Side-chain swaps in a nanobody modelled against a STAS domain-containing protein

The target is a STAS domain-containing protein.

Target sequence: MPSIATMAETLCALPLDGEIVLDVSALAAPDLSVVQLIHSLRSEATAQGGDVRLSAPAGEALTALLHRGGFTDAMTPDDNAFWFHGVPLQ

Starting nanobody, numbered sequentially along the chain: QLQLVESGGGLVQPGGSLRLSCEASGSTSGIIAMAWYRQAPGKQRELVAWIFNNGLIIYADSVKGRFTISRDNAKNTVYLQMNSLRPEDTAIYYCAATEYVDGIPYIHWGKGTPVTVSS

This is the structural model for those sequences.
């Protein structure tokens, strides 16, 4: 599998200036590389004037991964809206 | 050398459905993602959907809930199921594949398959 940096470079060459929706439901066992890819997609789409959202809030496996990786420790309101559709973490 | 062949385009009435197919052949081992883009007359080519080898899927918001991208990894074939078609979906639909060769990313495009949604 290509590195995350390689996938991000590929995305920079493509038009992402529209409204796009990510479907993560087919990710049976997400890992940190998927989280970093999604971050790269968010960053590139924003840089092109587009927007990225999830089709549904992060599921249990992805939520656990975000916690384990430390992503929830200083989560911004924008990050909470993205990953959890604004539902506060308990 | 990677080659992409689209099929399944045509004329359909509003509210109808079409299924597009794109088969990748040749040196396919480096493919990391496949996608559908479209270009309507007088417009720029725009994203419709991406599917990555790791299962991540991206849709343009305008097609979410109506279009479904899927992939048969054994055949290196990507599909676009288009339901509830509208006149604004009229475009040439292009298959794309992203591959890596010796660490260099390449984007390959098919020749396109026209879709017309018209009463």
């Amino acid at each position: 599998m290509p590195s995350i940096a390689t996938m991000a470079e590929t995305l920079c060459a493509l038009p992402l200036d529209g409204e796009i929706v990510l479907d993560v439901s087919a990710l049976a066992a997400p890992d940190l590389s998927v989280v970093q890819l999604i971050h790269s997609l968010r960053s590139e789409a924003t840089a092109q004037g587009g927007d990225v959202r999830l089709s549904a809030p992060a599921g249990e496996a992805l939520t656990a991964l975000l916690h384990r990786g430390g992503f929830t420790d200083a989560m911004t309101p924008d990050d909470n809206a993205f990953w959890f559709h604004g539902v506060p973490l308990q | 050398q990677l080659q992409l062949v689209e099929s399944g385009g045509g004329l359909v009435q509003p509210g109808g459905s079409l299924r597009l197919s794109c088969e990748a052949s040749g040196s396919t081992s480096g493919i990391i993602a496949m996608a559908w883009y479209r270009q309507a007359p007088g417009k720029q080519r725009e994203l419709v959907a991406w599917i990555f080898n790791n299962g991540l899927i991206i849709y343009a918001d305008s097609v979410k809930g109506r279009f479904t991208i899927s992939r048969d990894n054994a055949k290196n074939t990507v599909y676009l199921q288009m339901n509830s078609l509208r006149p604004e979906d009229t475009a040439i639909y292009y298959c794309a594949a992203t591959e890596y060769v010796d660490g260099i990313p390449y984007i390959h495009w098919g020749k396109g398959t026209p879709v017309t949604v018209s009463s």

All structures and changes in binding described here come from computation, not measurement.

Incorporating N54F in the nanobody's CDR2 is predicted to boost affinity. The asparagine only grazes target M1, L27, V34 and L37, whereas the phenylalanine rests against target M7, L27 and V34. An aromatic ring probably fills this nonpolar patch better than a small polar amide. Binder W50 also gains contact with target L11, although binder L56 and I58 lose target L37 and L41, respectively. This mutant becomes the incumbent.

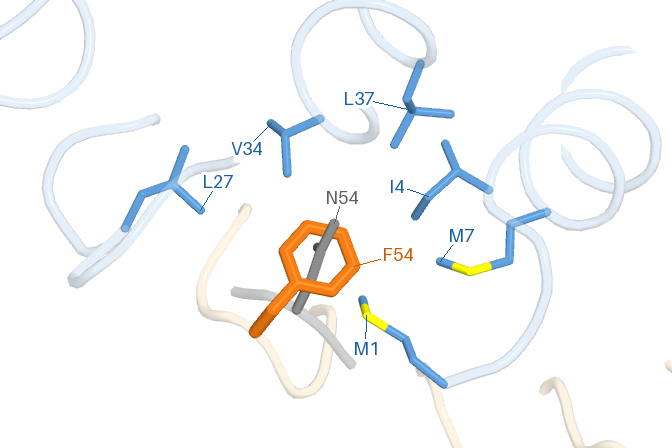
N54F, with the old side chain gray, the new one orange, and target M1, I4, M7, L27, V34 and L37 blue. These views use one predicted model apiece and draw its polar contacts as dashes; the text goes by what most predictions agree on, which may be fewer bonds.

For the CDR2 swap G55M, the computed verdict is destabilizing for binding. Like the glycine, the methionine merely skims target D23, A26 and L27, while binder I32 and F54 both lose target M7. The added side chain seems to disturb its neighbors without finding a seat of its own.

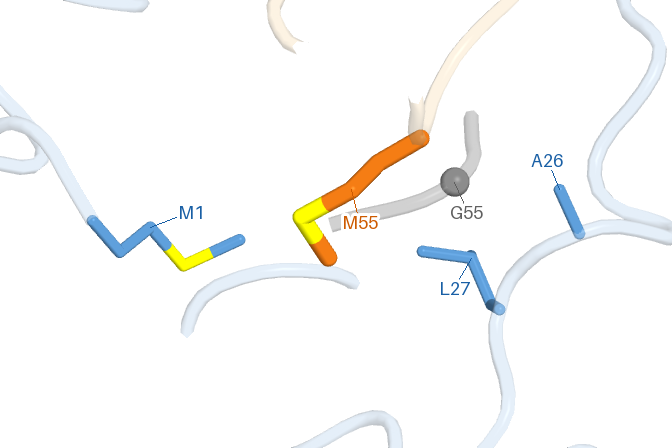
G55M beside target M1, A26 and L27.

Introduce G55K/Y59E in CDR2 and the prediction is a decline in binding. In the incumbent, G55 lies near target D23, A26 and L27, and Y59 shares a backbone hydrogen bond with target V21. The mutant cannot be placed reliably on the target, so contacts offer no explanation, and neither new charge can be blamed alone.

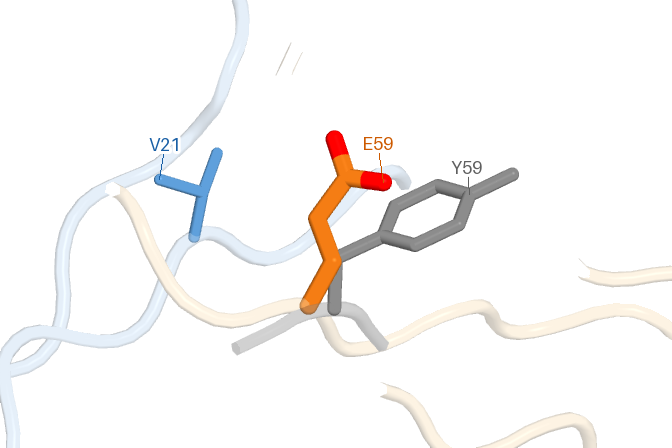
The Y59E swap with target V21.

Y100L, in CDR3, is evaluated for its effect on binding, and the predicted call is neutral. Leucine keeps the tyrosine's contacts with target P2 and T6, suggesting that the ring is dispensable here. The incumbent retains Y100.

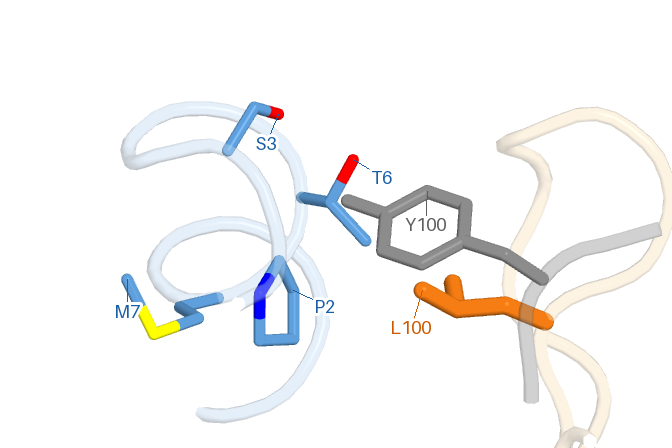
Y100L with target P2, S3, T6 and M7.

Incorporating N53V/G55V in CDR2 is expected to reduce affinity. Position 53 has no persistent target contact with either side chain. V55 settles against target L27, which the glycine only brushes, but binder I32 and F54 again lose target M7. The resemblance to G55M points to position 55, although the swaps are not separated here.

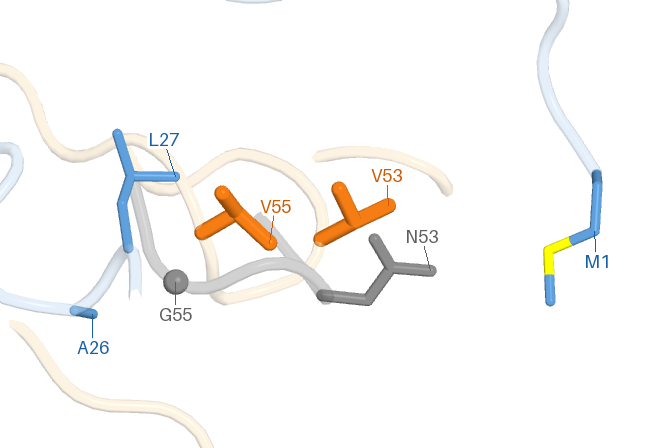
N53V/G55V with target M1, A26 and L27.

For Y59R, in CDR2, the modelled verdict is neutral for binding. Arginine preserves the backbone hydrogen bond to target V21 and also leans against that residue, while binder I58 loses target I20. Pairing with this target strand uses main-chain atoms, which may explain why so different a side chain is tolerated. The swap is not kept.

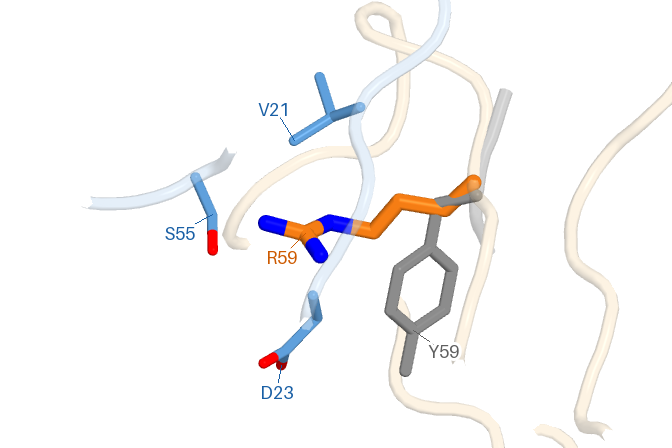
Y59R near target V21, D23 and S55.

Introduce I57F/Y59F in CDR2 and the result is a predicted improvement in binding. The backbone hydrogen bonds from position 57 to target D23 and from 59 to target V21 persist, though F57 lacks the isoleucine's packing against D23. Framework residues Y37 and L47 gain target P15 and I20, respectively, while binder F54 loses target L27 and binder I58 loses target I20. These exchanges do not clearly explain the gain, and neither swap can take sole credit. The incumbent is now N54F/I57F/Y59F.

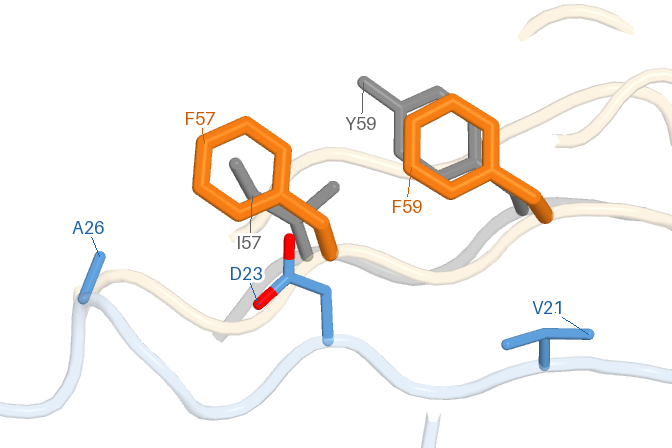
I57F/Y59F alongside target V21, D23 and A26.

When the CDR3 swap I107L is evaluated for binding, the computed call is neutral. Isoleucine touches target T10 and L14, and leucine keeps only L14. A similar aliphatic side chain appears to be an adequate substitute, and the incumbent stands.

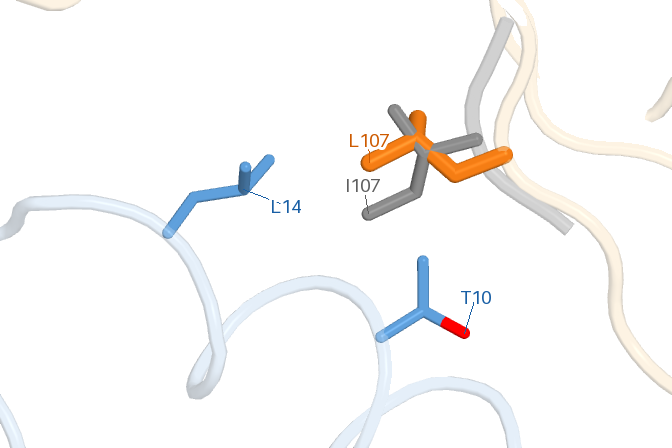
I107L with target T10 and L14.

Incorporating F54N/I107E, in CDR2 and CDR3, is predicted to reduce affinity sharply. The restored asparagine touches target L27 in place of M1, M7 and V34, and the glutamate gives up target T10 and L14 for a glancing approach to target A13. Both swaps put polar groups where nonpolar ones meet the target. The earlier N54F result suggests that the reversion accounts for some of the loss, but the share due to E107 is unresolved.

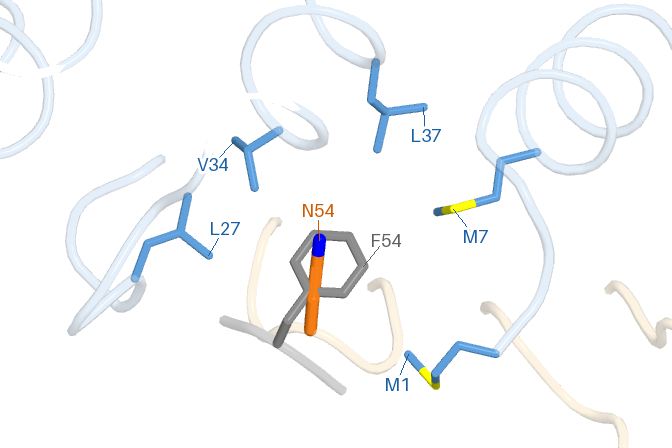
The F54N swap with target M1, M7, L27, V34 and L37.

For F57Y/F59N, in CDR2, the predicted verdict is strongly destabilizing for binding. The incumbent's phenylalanines pair through their backbones with target D23 and V21, but the mutant yields no dependable bound structure for comparison. Greater polarity along this stretch may unsettle the pairing, though that is conjecture and singles out neither swap.

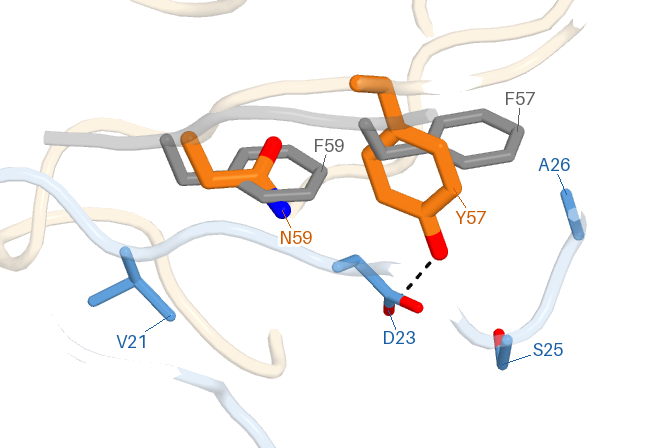
F57Y/F59N with target V21, D23, S25 and A26.

Introduce W50F in CDR2 and modelled binding declines steeply. Tryptophan spans target L11 and L14, whereas phenylalanine reaches only L14. Binder F52 also loses target L11, and binder P105 and I107 lose target T6 and T10, despite gains for binder L56 and F57 elsewhere. The larger indole probably helps seat both CDR2 and CDR3 against this target helix.

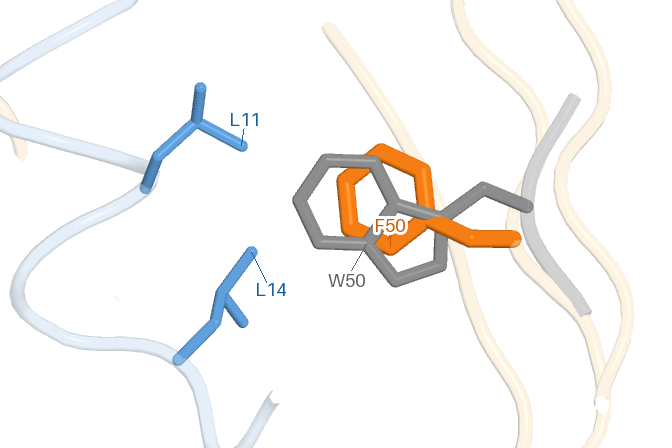
W50F beside target L11 and L14.

L56V, in CDR2, is evaluated for binding, and the computed call is strongly unfavorable. Leucine lies lightly against target L22, D23, V24, L27 and L37, and valine makes firmer contact with L22, V24 and L27. However, binder F54 loses target V34, and binder P105 and I107 lose target T6 and T10. The shorter, beta-branched residue may draw CDR2 inward at the expense of the wider fit, so closer local contact need not mean a better design.

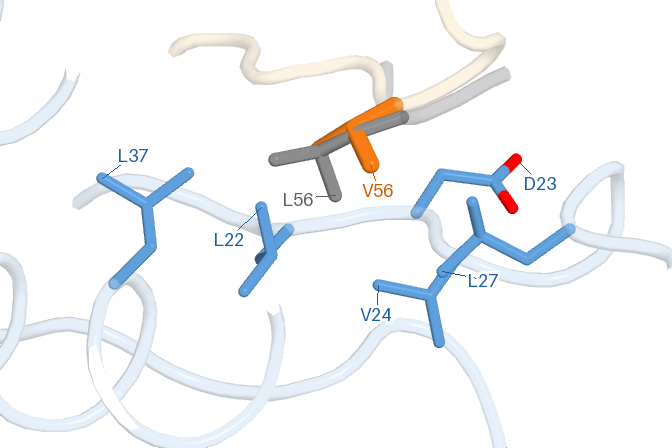
L56V among target L22, D23, V24, L27 and L37.

Incorporating Y100V in CDR3 is not expected to alter affinity appreciably. In this incumbent, the tyrosine lies against target P2, T6 and M7 and hydrogen-bonds to the backbone of T6 and M7. Valine has no lasting target contact, which implies that those interactions contribute little net benefit. Y100 stays.

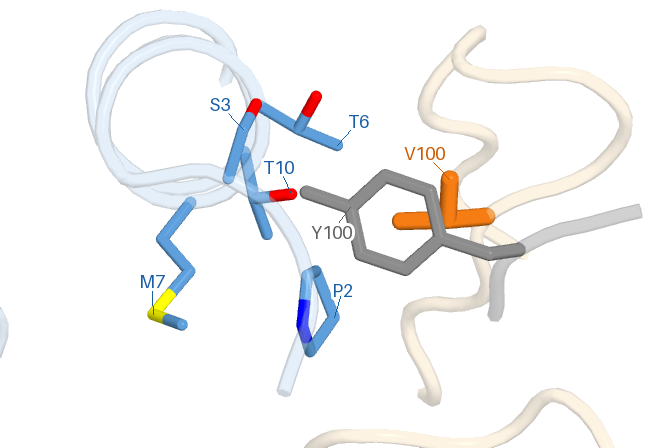
Y100V with target P2, S3, T6, M7 and T10.

For F54E, in CDR2, the modelled verdict is destabilizing for binding. The ring's contacts with target M1, M7 and V34 disappear, and glutamate finds no stable partner. Binder Y100 and P105 also lose target P2 and T6. A carboxylate is costly to remove from water, and this nonpolar patch presumably offers no compensation.

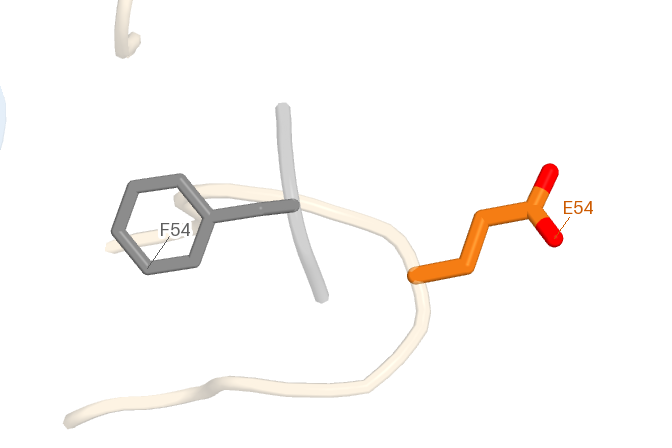
F54E, with the old binder laid onto the new pose and no target residue close enough to draw.

Introduce I58Y in CDR2 and the prediction is a large decline in binding. Isoleucine sits against target L22. Tyrosine instead meets target P15, G18 and I20 and hydrogen-bonds to target D17, while the nanobody shifts and its Y37 loses target L14 and P15. The ring is probably too bulky for the original site, and the new hydrogen bond does not appear to repay the displacement.

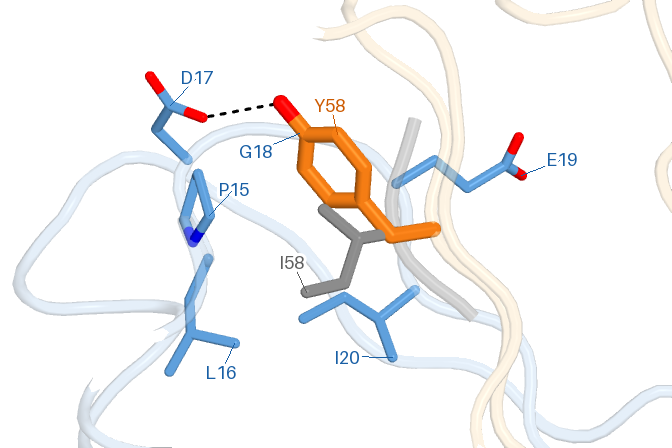
I58Y, with the old binder laid onto the new pose, beside target P15 through I20.

When T98L, in CDR3, is evaluated for binding, the predicted call is favorable. Threonine rests on target T10, whereas leucine only grazes target M7 and T10. Binder Y100 trades packing against target T6 for a new hydrogen bond to it, and binder W50 and W109 lose target L14. A more hydrophobic residue may suit this face of the helix, but the contacts do not account for the gain. T98L joins the incumbent.

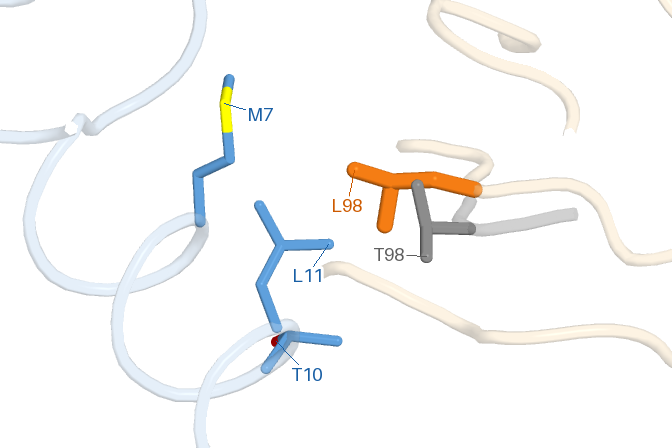
T98L near target M7, T10 and L11.

Incorporating F54L in CDR2 is predicted to reduce affinity greatly. Leucine gives up the ring's contacts with target M1, M7 and V34 and merely brushes target A26 and L27, while binder Y100 loses its hydrogen bond to target T6. Together with the asparagine and glutamate mutants, this suggests that the site rewards the size and shape of phenylalanine, and that hydrophobicity alone is insufficient.

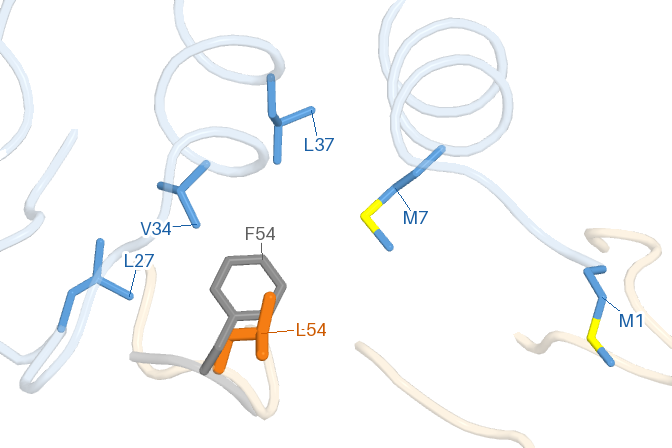
F54L with target M1, M7, L27, V34 and L37.

For F59V, in CDR2, the computed verdict is neutral for binding. The backbone hydrogen bond to target V21 survives, and contact with target I20 passes from binder L47 to binder I58. A ring thus seems unnecessary at 59, hinting that F57 matters more in the I57F/Y59F pair. The incumbent keeps F59.

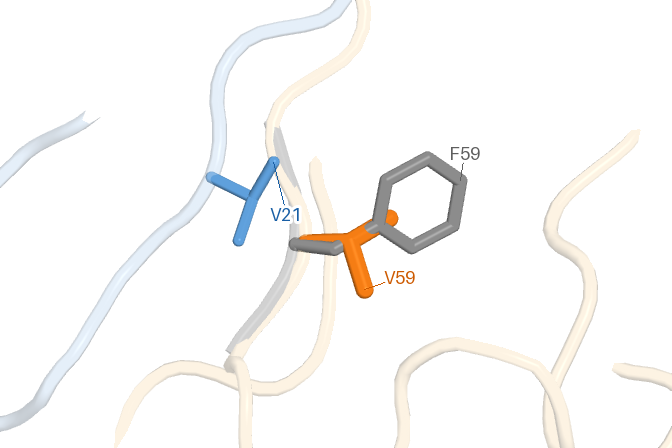
F59V beside target V21.

Introduce G55Y in CDR2 and the expected result is a decline in binding. Tyrosine lies against target A26, which glycine only skims, while binder L47 loses target I20 and the hydrogen bond from binder Y100 to target T6 moves to that residue's backbone. Every mutant replacing G55 fares worse, possibly because the loop needs a conformation that glycine adopts most easily.

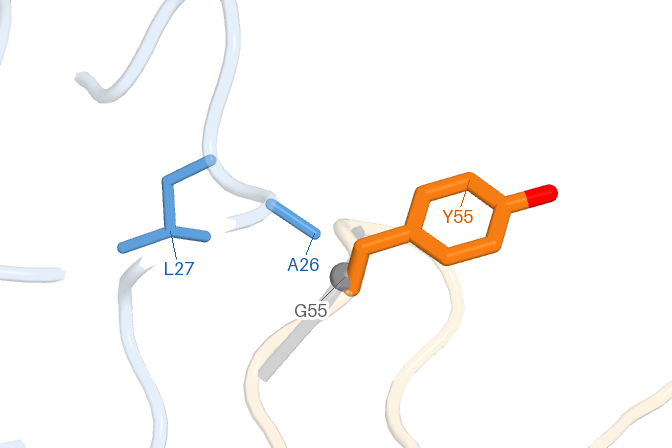
G55Y with target A26 and L27.

The best design overall is N54F/I57F/Y59F/T98L. It is predicted to bind far better than the starting nanobody, and its interface is modelled with confidence.

Final sequence: QLQLVESGGGLVQPGGSLRLSCEASGSTSGIIAMAWYRQAPGKQRELVAWIFNFGLFIFADSVKGRFTISRDNAKNTVYLQMNSLRPEDTAIYYCAALEYVDGIPYIHWGKGTPVTVSS

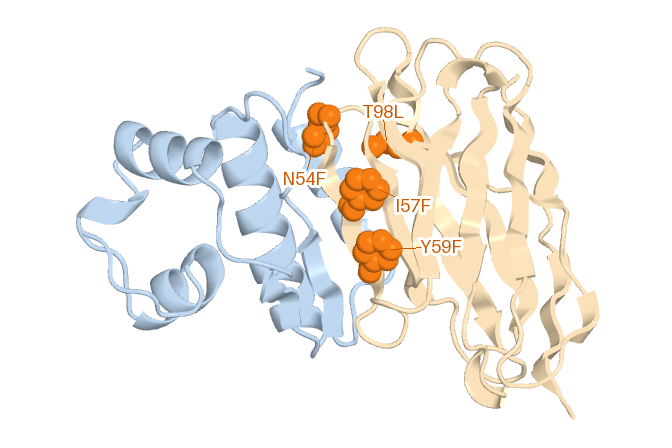
The whole final complex, with the target pale blue, the binder pale orange and the side chains that differ from the start as orange spheres.

The predictions favor a binder that pairs its backbone with the target's strand and covers the adjacent nonpolar surface with well-fitted side chains. Binder positions 57, 59 and 61 make backbone hydrogen bonds to target D23, V21 and E19, and D61, which is never varied, adds a salt bridge to target R53. Phenylalanines at 57 and 59 are favored as a pair, although 59 also accepts valine or arginine in the backgrounds tested. The clearest side-chain preferences are phenylalanine at 54 against target M1, M7 and V34, tryptophan at 50 against target L11, leucine at 56, isoleucine at 58 against target L22, and glycine at 55. In CDR3, leucine is preferred to threonine at 98, position 107 takes isoleucine or leucine against target L14, and position 100 tolerates smaller aliphatic residues despite the tyrosine's extensive contacts.

The same predictions argue against polar, charged or smaller aliphatic residues at 54, adding a side chain at 55, shrinking 50 or 56, and placing a bulky ring at 58. They also disfavor the combinations G55K/Y59E, F57Y/F59N and F54N/I107E. A new local contact is a poor guide unless the rest of the modelled interface stays seated.